Designing a Minibinder for a Phosphopantetheine-Binding Protein

How do you cover an oily patch ringed by polar groups? Burying hydrocarbon is favorable, but polar atoms stripped of water need new partners. This site on a phosphopantetheine-binding protein from Streptosporangiaceae poses that problem, with leucines and an isoleucine lying beside a serine and charged side chains.

The target sequence: MSDAPDALPRGEAEELVAAIWCDVFNLERIGRHDDFYELGGHSLLAIRMASRLRDTVGLKVPLRLILDNPTVAEMARLIQRPT

The starting minibinder, 94 residues long: MSEEERRFAAYMEAVIDFVLRVERREEETGSSPREVLRDLGVTEEDLRDMEELGDLAEESLEVIARRSPGGGEFAALFLEAKRFLRELLREVEQ

Predicted structure:
Amino acid sequence: MSDAPDALPRGEAEELVAAIWCDVFNLERIGRHDDFYELGGHSLLAIRMASRLRDTVGLKVPLRLILDNPTVAEMARLIQRPT
Amino acid sequence: MSEEERRFAAYMEAVIDFVLRVERREEETGSSPREVLRDLGVTEEDLRDMEELGDLAEESLEVIARRSPGGGEFAALFLEAKRFLRELLREVEQ
């Protein structure tokens, strides 16, 4: 009897993104399909998220891409792919 | 609403939300725009990203405004927020 296991972060990239999201939203856990906007995301939280991505992964992620990829799974794909 | 329209509406909301939060902090503290942005952790790069959002979304402003009740007021608010954002960026770039 477990929570929906296919909703949990999958792999290192998703786990890293989820950790950042937990810190930004002050939550203990986040599912891979939880939505930035449904969690109460707003402009300053998106900015903080971009800052944490730069600090943790060394990757510059423009705010547009954060807003376009509003789940942990979607955002993790951004940090796995050099563009 | 199409996914592209949803995206652009979200960009407009982000720009408006950002400007309102900066203005609120200015009123609460009496601090300069530079001090407020520093306190909020907003970099020049963040301002440029926000300006890009506004520029992209403006292309669809009339379509989105016509489809929504109160769209004219929303459009006016967004355009005011864009003007304010441009002023912030100019100030930080100096």
């Amino acid at each position: 009897m477990s929570d929906a296991p296919d909703a949990l972060p999958r792999g290192e990239a998703e786990e890293l993104v989820a950790a950042i999201w937990c810190d930004v939203f002050n939550l203990e856990r986040i599912g891979r399909h939880d939505d930035f906007y449904e969690l109460g995301g707003h402009s300053l939280l998106a900015i903080r998220m971009a800052s944490r991505l730069r600090d943790t992964v060394g990757l510059k992620v423009p705010l547009r891409l954060i807003l376009d990829n509003p789940t942990v799974a979607e955002m993790a794909r951004l940090i796995q792919r050099p563009t | 609403m199409s996914e592209e329209e949803r995206r652009f509406a979200a960009y407009m909301e982000a720009v408006i939300d950002f400007v309102l939060r900066v203005e609120r902090r200015e009123e609460e503290t009496g601090s300069s725009p530079r001090e407020v942005l520093r306190d909020l952790g907003v970099t020049e790069e963040d301002l440029r990203d926000m300006e890009e959002l506004g520029d992209l979304a403006e292309e669809s402003l009339e379509v989105i405004a016509r489809r929504s009740p109160g769209g004219g007021e929303f459009a006016a608010l967004f355009l005011e927020a864009k003007r304010f954002l441009r002023e912030l960026l100019r100030e930080v770039e100096q």

All structures and binding changes here are computed predictions, not measurements.

In the binder's first helix, Arg7 and Tyr11 meet target Asp68, Asp17 and Phe18 hydrogen-bond to target Ser43, and Arg21 lies against target His42 and Leu44. The third helix reaches target Ile47, Lys60, Leu63, Arg64 and Leu67. Each variant substitutes binder residues in the template, the best design so far, and is judged against it.

1. Is it true that Phe18Gln, Arg21Ser and Glu52Gln would leave binding unaffected? No, predicted binding drops sharply. In the template, Phe18 covers target Leu44 and Ile47, with Arg21 alongside. The variant cannot be placed reliably, perhaps because smaller polar replacements cover that hydrocarbon poorly.

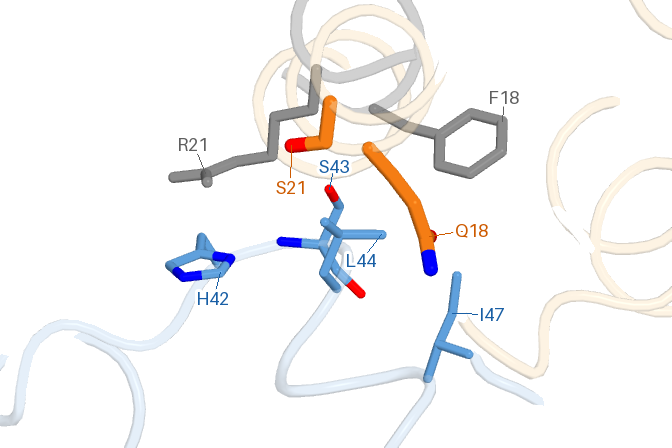
Phe18Gln and Arg21Ser overlaid on the template's pose, with old side chains gray, new ones orange, and target His42, Ser43, Leu44 and Ile47 blue. The close-ups each come from a single predicted structure, whose polar contacts are dashed; only those that persist from model to model count as bonds in the text.

2. Would Phe18Tyr, Glu45Leu and Met50Ala be a gain or a loss? A large predicted loss, with no dependable binding geometry. Tyrosine may bury a hydroxyl against target Leu44 and Ile47, while leucine cannot keep Glu45's salt bridge to target Lys60.

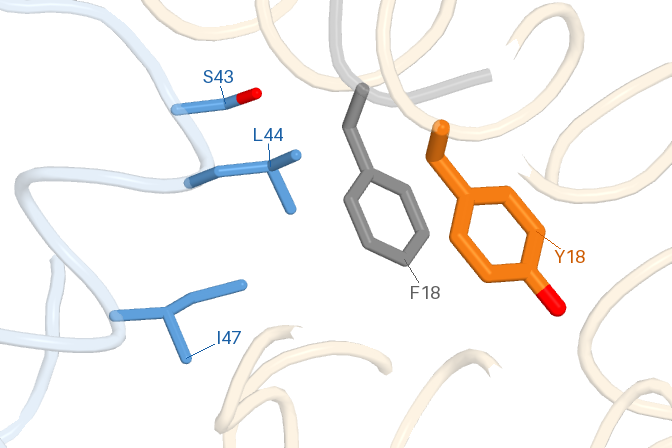
Phe18Tyr overlaid on the template's pose, near target Ser43, Leu44 and Ile47.

3. Would Tyr11Lys, Arg21Lys and Glu45Asp hurt how this binder sticks? Yes, they are predicted to hurt badly. Tyr11 rests against target Arg64 and Leu67 and hydrogen-bonds to target Asp68. The new contacts are uncertain, but trading its ring for a positive charge beside that arginine could be costly.

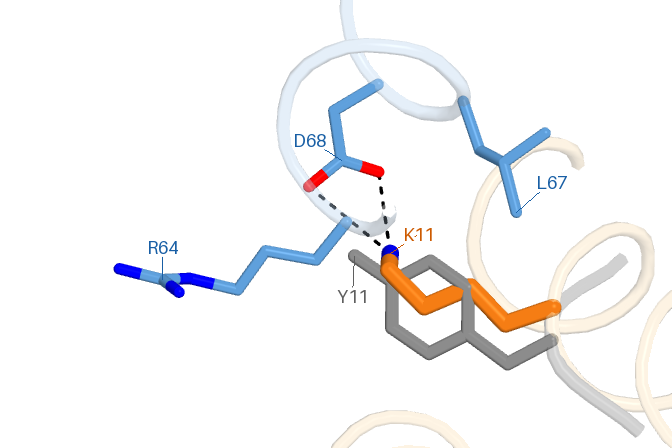
Tyr11Lys with target Arg64, Leu67 and Asp68.

4. Do Ala10Ile, Glu23Gln and Gly41Glu push affinity up or down? Up, in the prediction, and all three enter the template. Ala10 only grazes target Tyr37, whereas the larger Ile10 settles against it, a plausible hydrophobic gain. Binder Met50 also closes onto target Leu63. Glu41 merely brushes target Ile47 and Arg48, and position 23 makes no lasting contact either way.

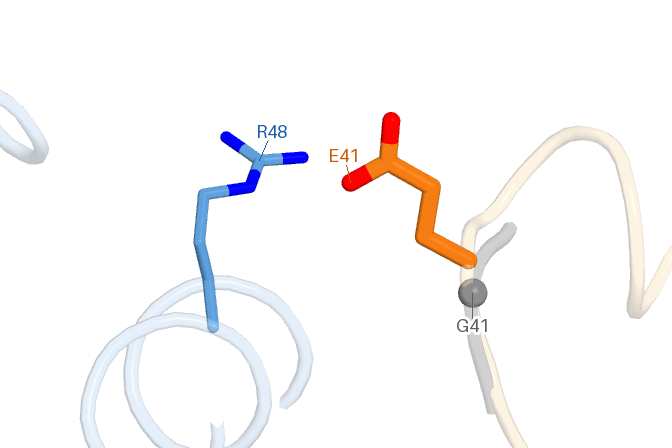
Gly41Glu with target Arg48.

5. Do Ala14Asn, Arg21Thr and Asp49Ile improve recognition of the target? No, modelled recognition worsens greatly, leaving no clear placement. Isoleucine's side chain cannot reproduce Asp49's hydrogen bond to the backbone of target Leu63, and threonine may fall short of target His42 and Leu44.

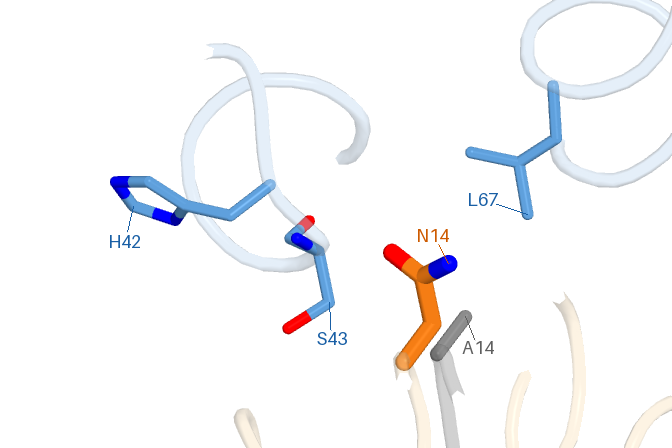
Ala14Asn with target His42, Ser43 and Leu67.

6. Any binding benefit from Arg7Tyr, Arg21Lys and Leu56Tyr? None: together they are a serious predicted liability. The variant's position is unresolved, but neutral tyrosine cannot replace Arg7's salt bridge to target Asp68. Extra bulk where Leu56 skims target Arg64 may also matter.

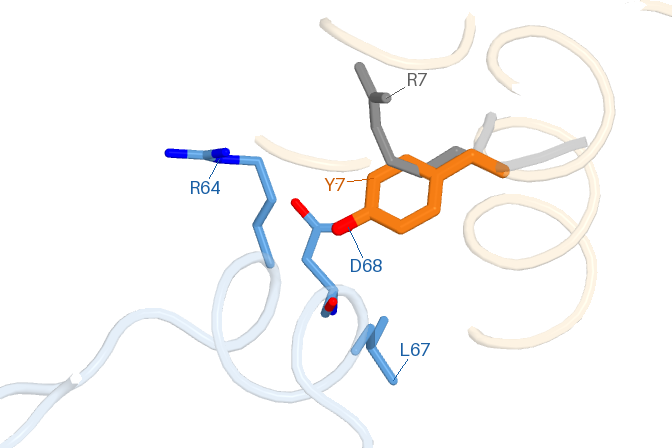
Arg7Tyr overlaid on the template's pose, near target Arg64, Leu67 and Asp68.

7. Would Asp17Ser, Glu45Tyr and Asp49Tyr leave binding unchanged? No, computed binding falls steeply, and no convincing complex emerges. The original carboxylates engage target Ser43, Lys60 and the Leu63 backbone, respectively, so removing them together probably strips away polar anchors.

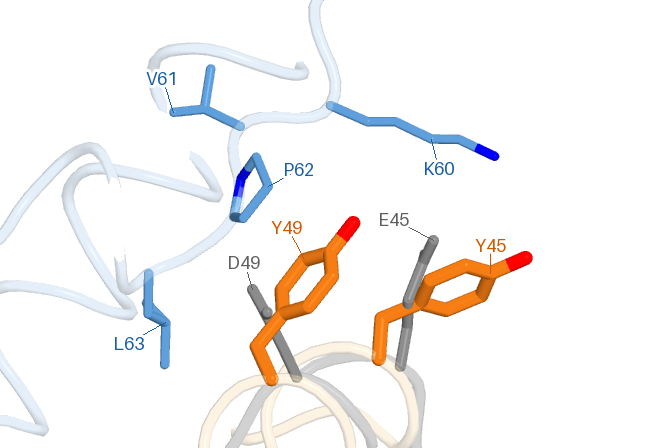
Asp49Tyr and Glu45Tyr with target Lys60, Val61, Pro62 and Leu63.

8. Are Phe18Gln, Arg21Lys and Asp46Tyr a gain or a loss? A heavy predicted loss. Phe18 and Asp46 both touch target Ile47, and Asp46 pairs with target Arg54. Giving up the phenyl ring and that charge may explain why the variant finds no settled position.

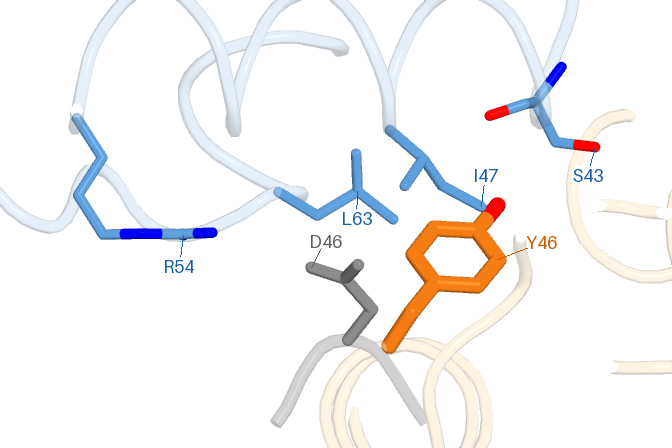
Asp46Tyr with target Ser43, Ile47, Arg54 and Leu63.

9. Would Ala14Ile, Phe18Tyr and Met50Gln weaken the binder's hold? Yes, it is expected to weaken severely. The new arrangement is uncertain, but tyrosine and glutamine add polarity where the template meets target Leu44, Ile47 and Leu63. Branched isoleucine might also crowd target Ser43.

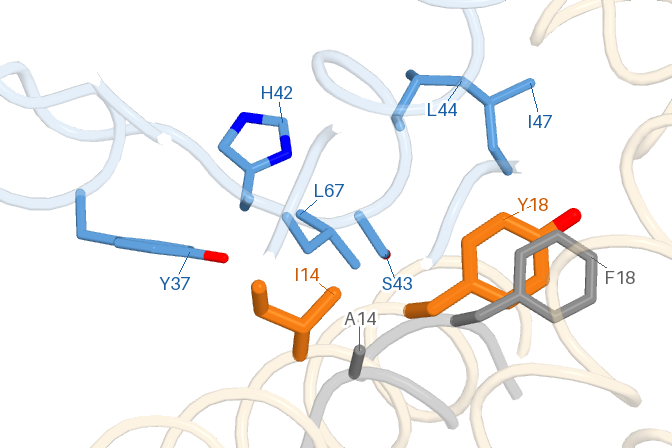
Phe18Tyr and Ala14Ile with target Tyr37, Ser43, Leu44, Ile47 and Leu67.

10. Which way do Ile10Tyr, Glu41Tyr and Asp46Tyr move affinity? Far down, by prediction. Tyr10 still meets target Tyr37, and Tyr41 stays peripheral. Tyr46 touches target Ile47 and Ala50 and hydrogen-bonds to the target's Ser51 backbone, while binder Glu45 takes over the salt bridge to target Arg54. However, binder Asp17, Asp49 and Met50 lose packing against target Ser43, Pro62 and Leu63, respectively, suggesting that the added rings disturb the wider fit.

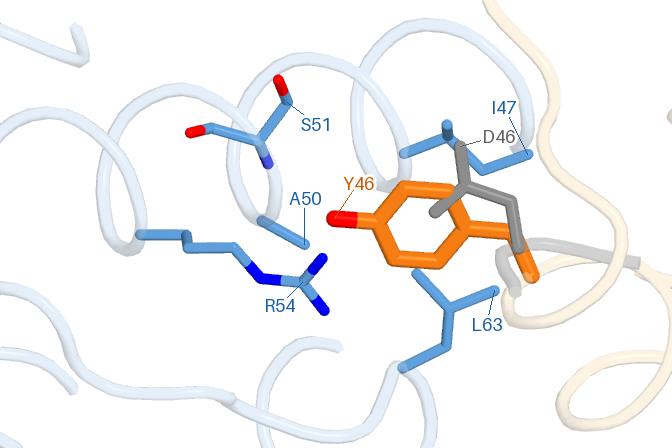
Asp46Tyr with target Ile47, Ala50, Ser51 and Arg54.

11. Do Tyr11Leu, Leu40Phe and Asp46Ser confer better recognition? No, predicted recognition is much poorer. Leu11 still meets target Arg64 and Leu67 but loses the hydrogen bond to target Asp68. Ser46 scarcely reaches target Ile47 and surrenders the pairing with target Arg54 to binder Glu45. Phe40's closer contact with target Leu44 apparently cannot compensate.

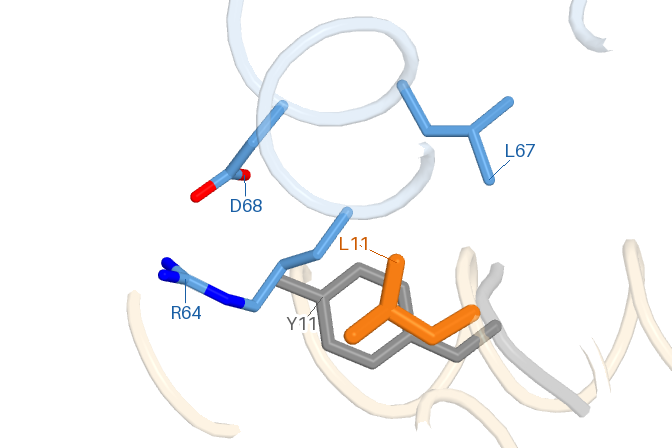
Tyr11Leu with target Arg64, Leu67 and Asp68.

12. Any benefit from Tyr11Trp, Asp17Ser and Asp49Arg? None, and the computed penalty is large. The original residues hydrogen-bond to target Asp68, Ser43 and Leu63, respectively. With no trustworthy structure for the variant, disruption of those bonds is a likely but unconfirmed cause.

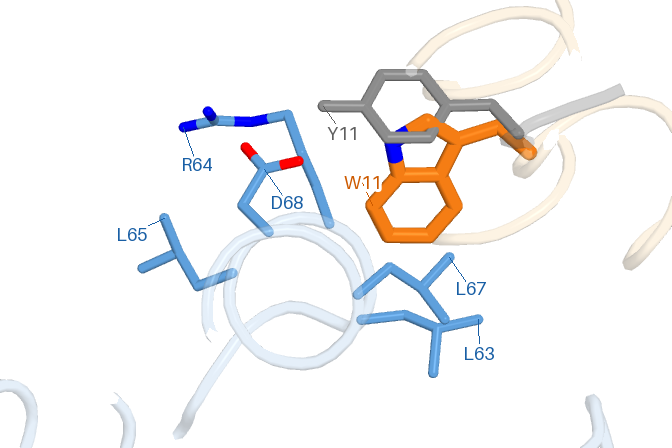
Tyr11Trp overlaid on the template's pose, near target Arg64, Leu67 and Asp68.

13. Is binding indifferent to Arg7Glu, Asp17Asn and Leu40Met? No, modelled binding plunges, and the docking becomes ambiguous. Glutamate would face target Asp68 with a like charge instead of a salt bridge, and asparagine may accept hydrogen bonds from target Ser43 less well than aspartate does.

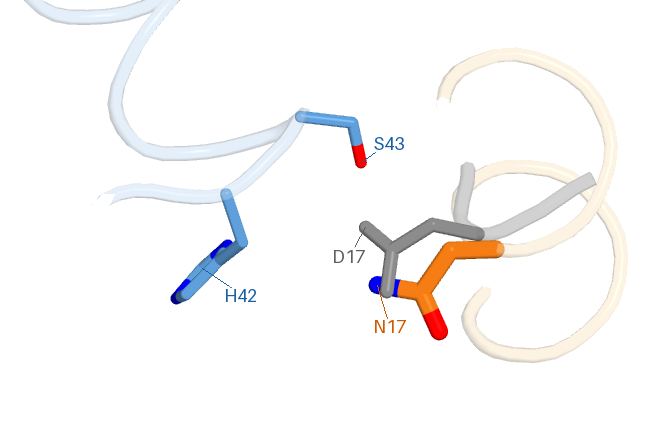
Asp17Asn overlaid on the template's pose, near target His42 and Ser43.

14. Would Tyr11Gln, Glu41Trp and Asp49Ile bring a gain or a loss? A major predicted loss, without a reliable fit. Glu41 only skirts the target, so the likelier causes are losing Tyr11's ring against target Arg64 and Leu67 and Asp49's bond to target Leu63.

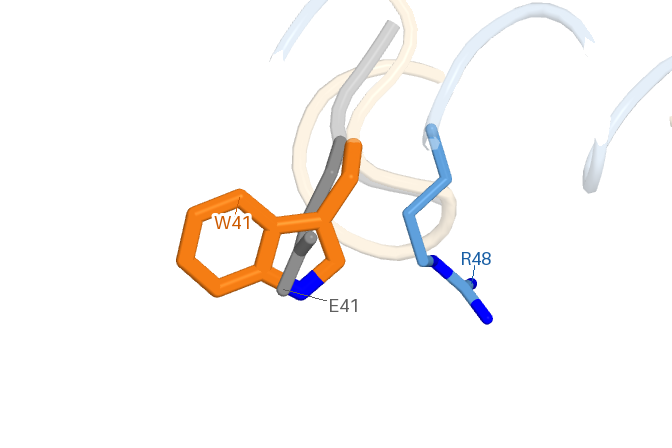
Glu41Trp overlaid on the template's pose, near target Arg48.

15. Would Ala14Met, Glu27Arg and Glu45Asp hurt binding? No, they are predicted to help, and all three join the template. Ala14 hardly reaches target Ser43 and Leu67, whereas Met14 nestles among target Tyr37, His42, Ser43 and Leu67. Its flexible chain plausibly fills space that the shorter, branched asparagine and isoleucine suit less well, though none is tested alone. Arg27 and Asp45 make no steady contact, so the gain comes despite losing the salt bridge to target Lys60.

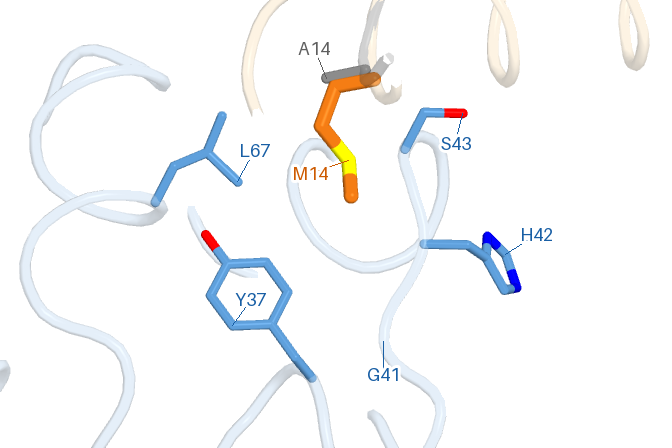
Ala14Met with target Tyr37, His42, Ser43 and Leu67.

16. Do Phe18Leu, Met50Arg and Leu53Trp send affinity up or down? Steeply down, as computed, with the binder's placement in doubt. Leucine offers target Leu44 and Ile47 less surface, arginine brings charge near target Leu63, and tryptophan may overfill Leu53's place against target Arg64 and Leu67.

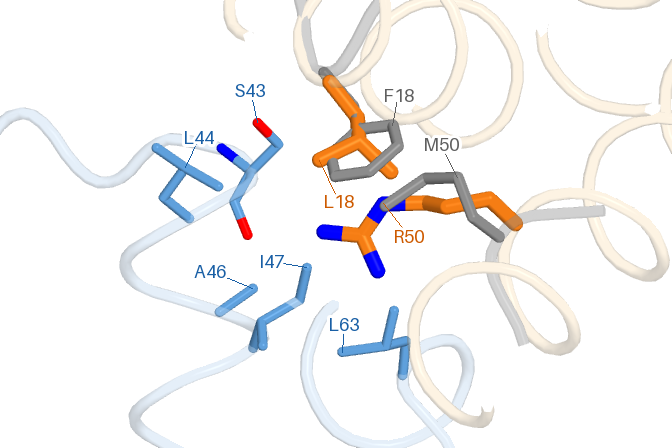
Phe18Leu and Met50Arg overlaid on the template's pose, near target Ser43, Leu44, Ile47 and Leu63.

17. Do Arg21Tyr, Leu40Phe and Asp46Arg improve recognition? No, predicted recognition worsens. Tyr21 keeps contact with target His42 and Leu44, and Phe40 presses closer to that leucine. Arg46 retains target Ile47, adds target Ala50 and hydrogen-bonds to the target's Val61 backbone. These contacts do not explain the decline.

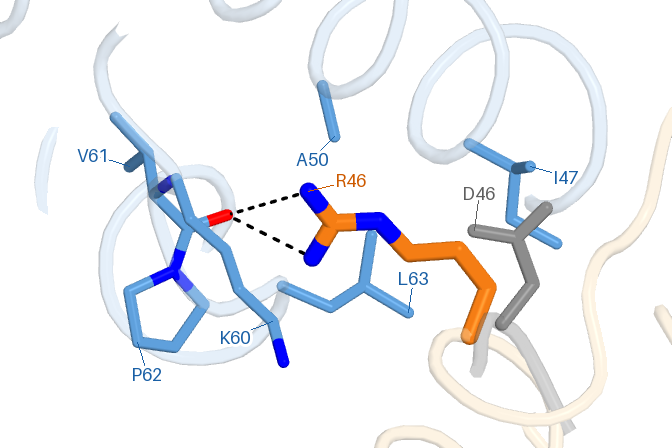
Asp46Arg with target Ile47, Ala50, Lys60 and Val61.

The best design is variant 15, predicted to bind far better than the start. It carries Ala10Ile, Ala14Met, Glu23Gln, Glu27Arg, Gly41Glu and Glu45Asp.

Its sequence: MSEEERRFAIYMEMVIDFVLRVQRRERETGSSPREVLRDLEVTEDDLRDMEELGDLAEESLEVIARRSPGGGEFAALFLEAKRFLRELLREVEQ

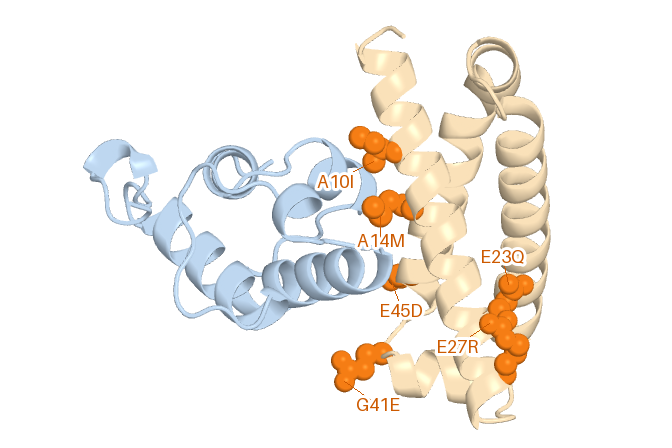
The final complex, with the target pale blue, the binder pale orange and side chains that differ from the start as orange spheres.

What does this target want? The predictions favor a hydrophobic face on the binder's first helix: Ile10 against target Tyr37, flexible Met14 reaching target Tyr37 and Leu67, and Phe18 over target Leu44 and Ile47. Binder Val42 and Leu53 extend that cover, while the long Arg21 lies along target His42 and Leu44.

They also favor matched polar partners: Arg7's charge and Tyr11's hydroxyl for target Asp68, Asp17 for target Ser43, and Asp49 for the backbone of target Leu63, with a compact Asp46 beside target Ile47. The salt bridge to target Lys60 appears dispensable.

Because substitutions always come in groups, each preference is an inference. Still, the predictions argue against polar or smaller replacements for binder Phe18, shortening Arg21, adding bulk at position 46, or giving up the polar contacts at positions 7, 11, 17 and 49.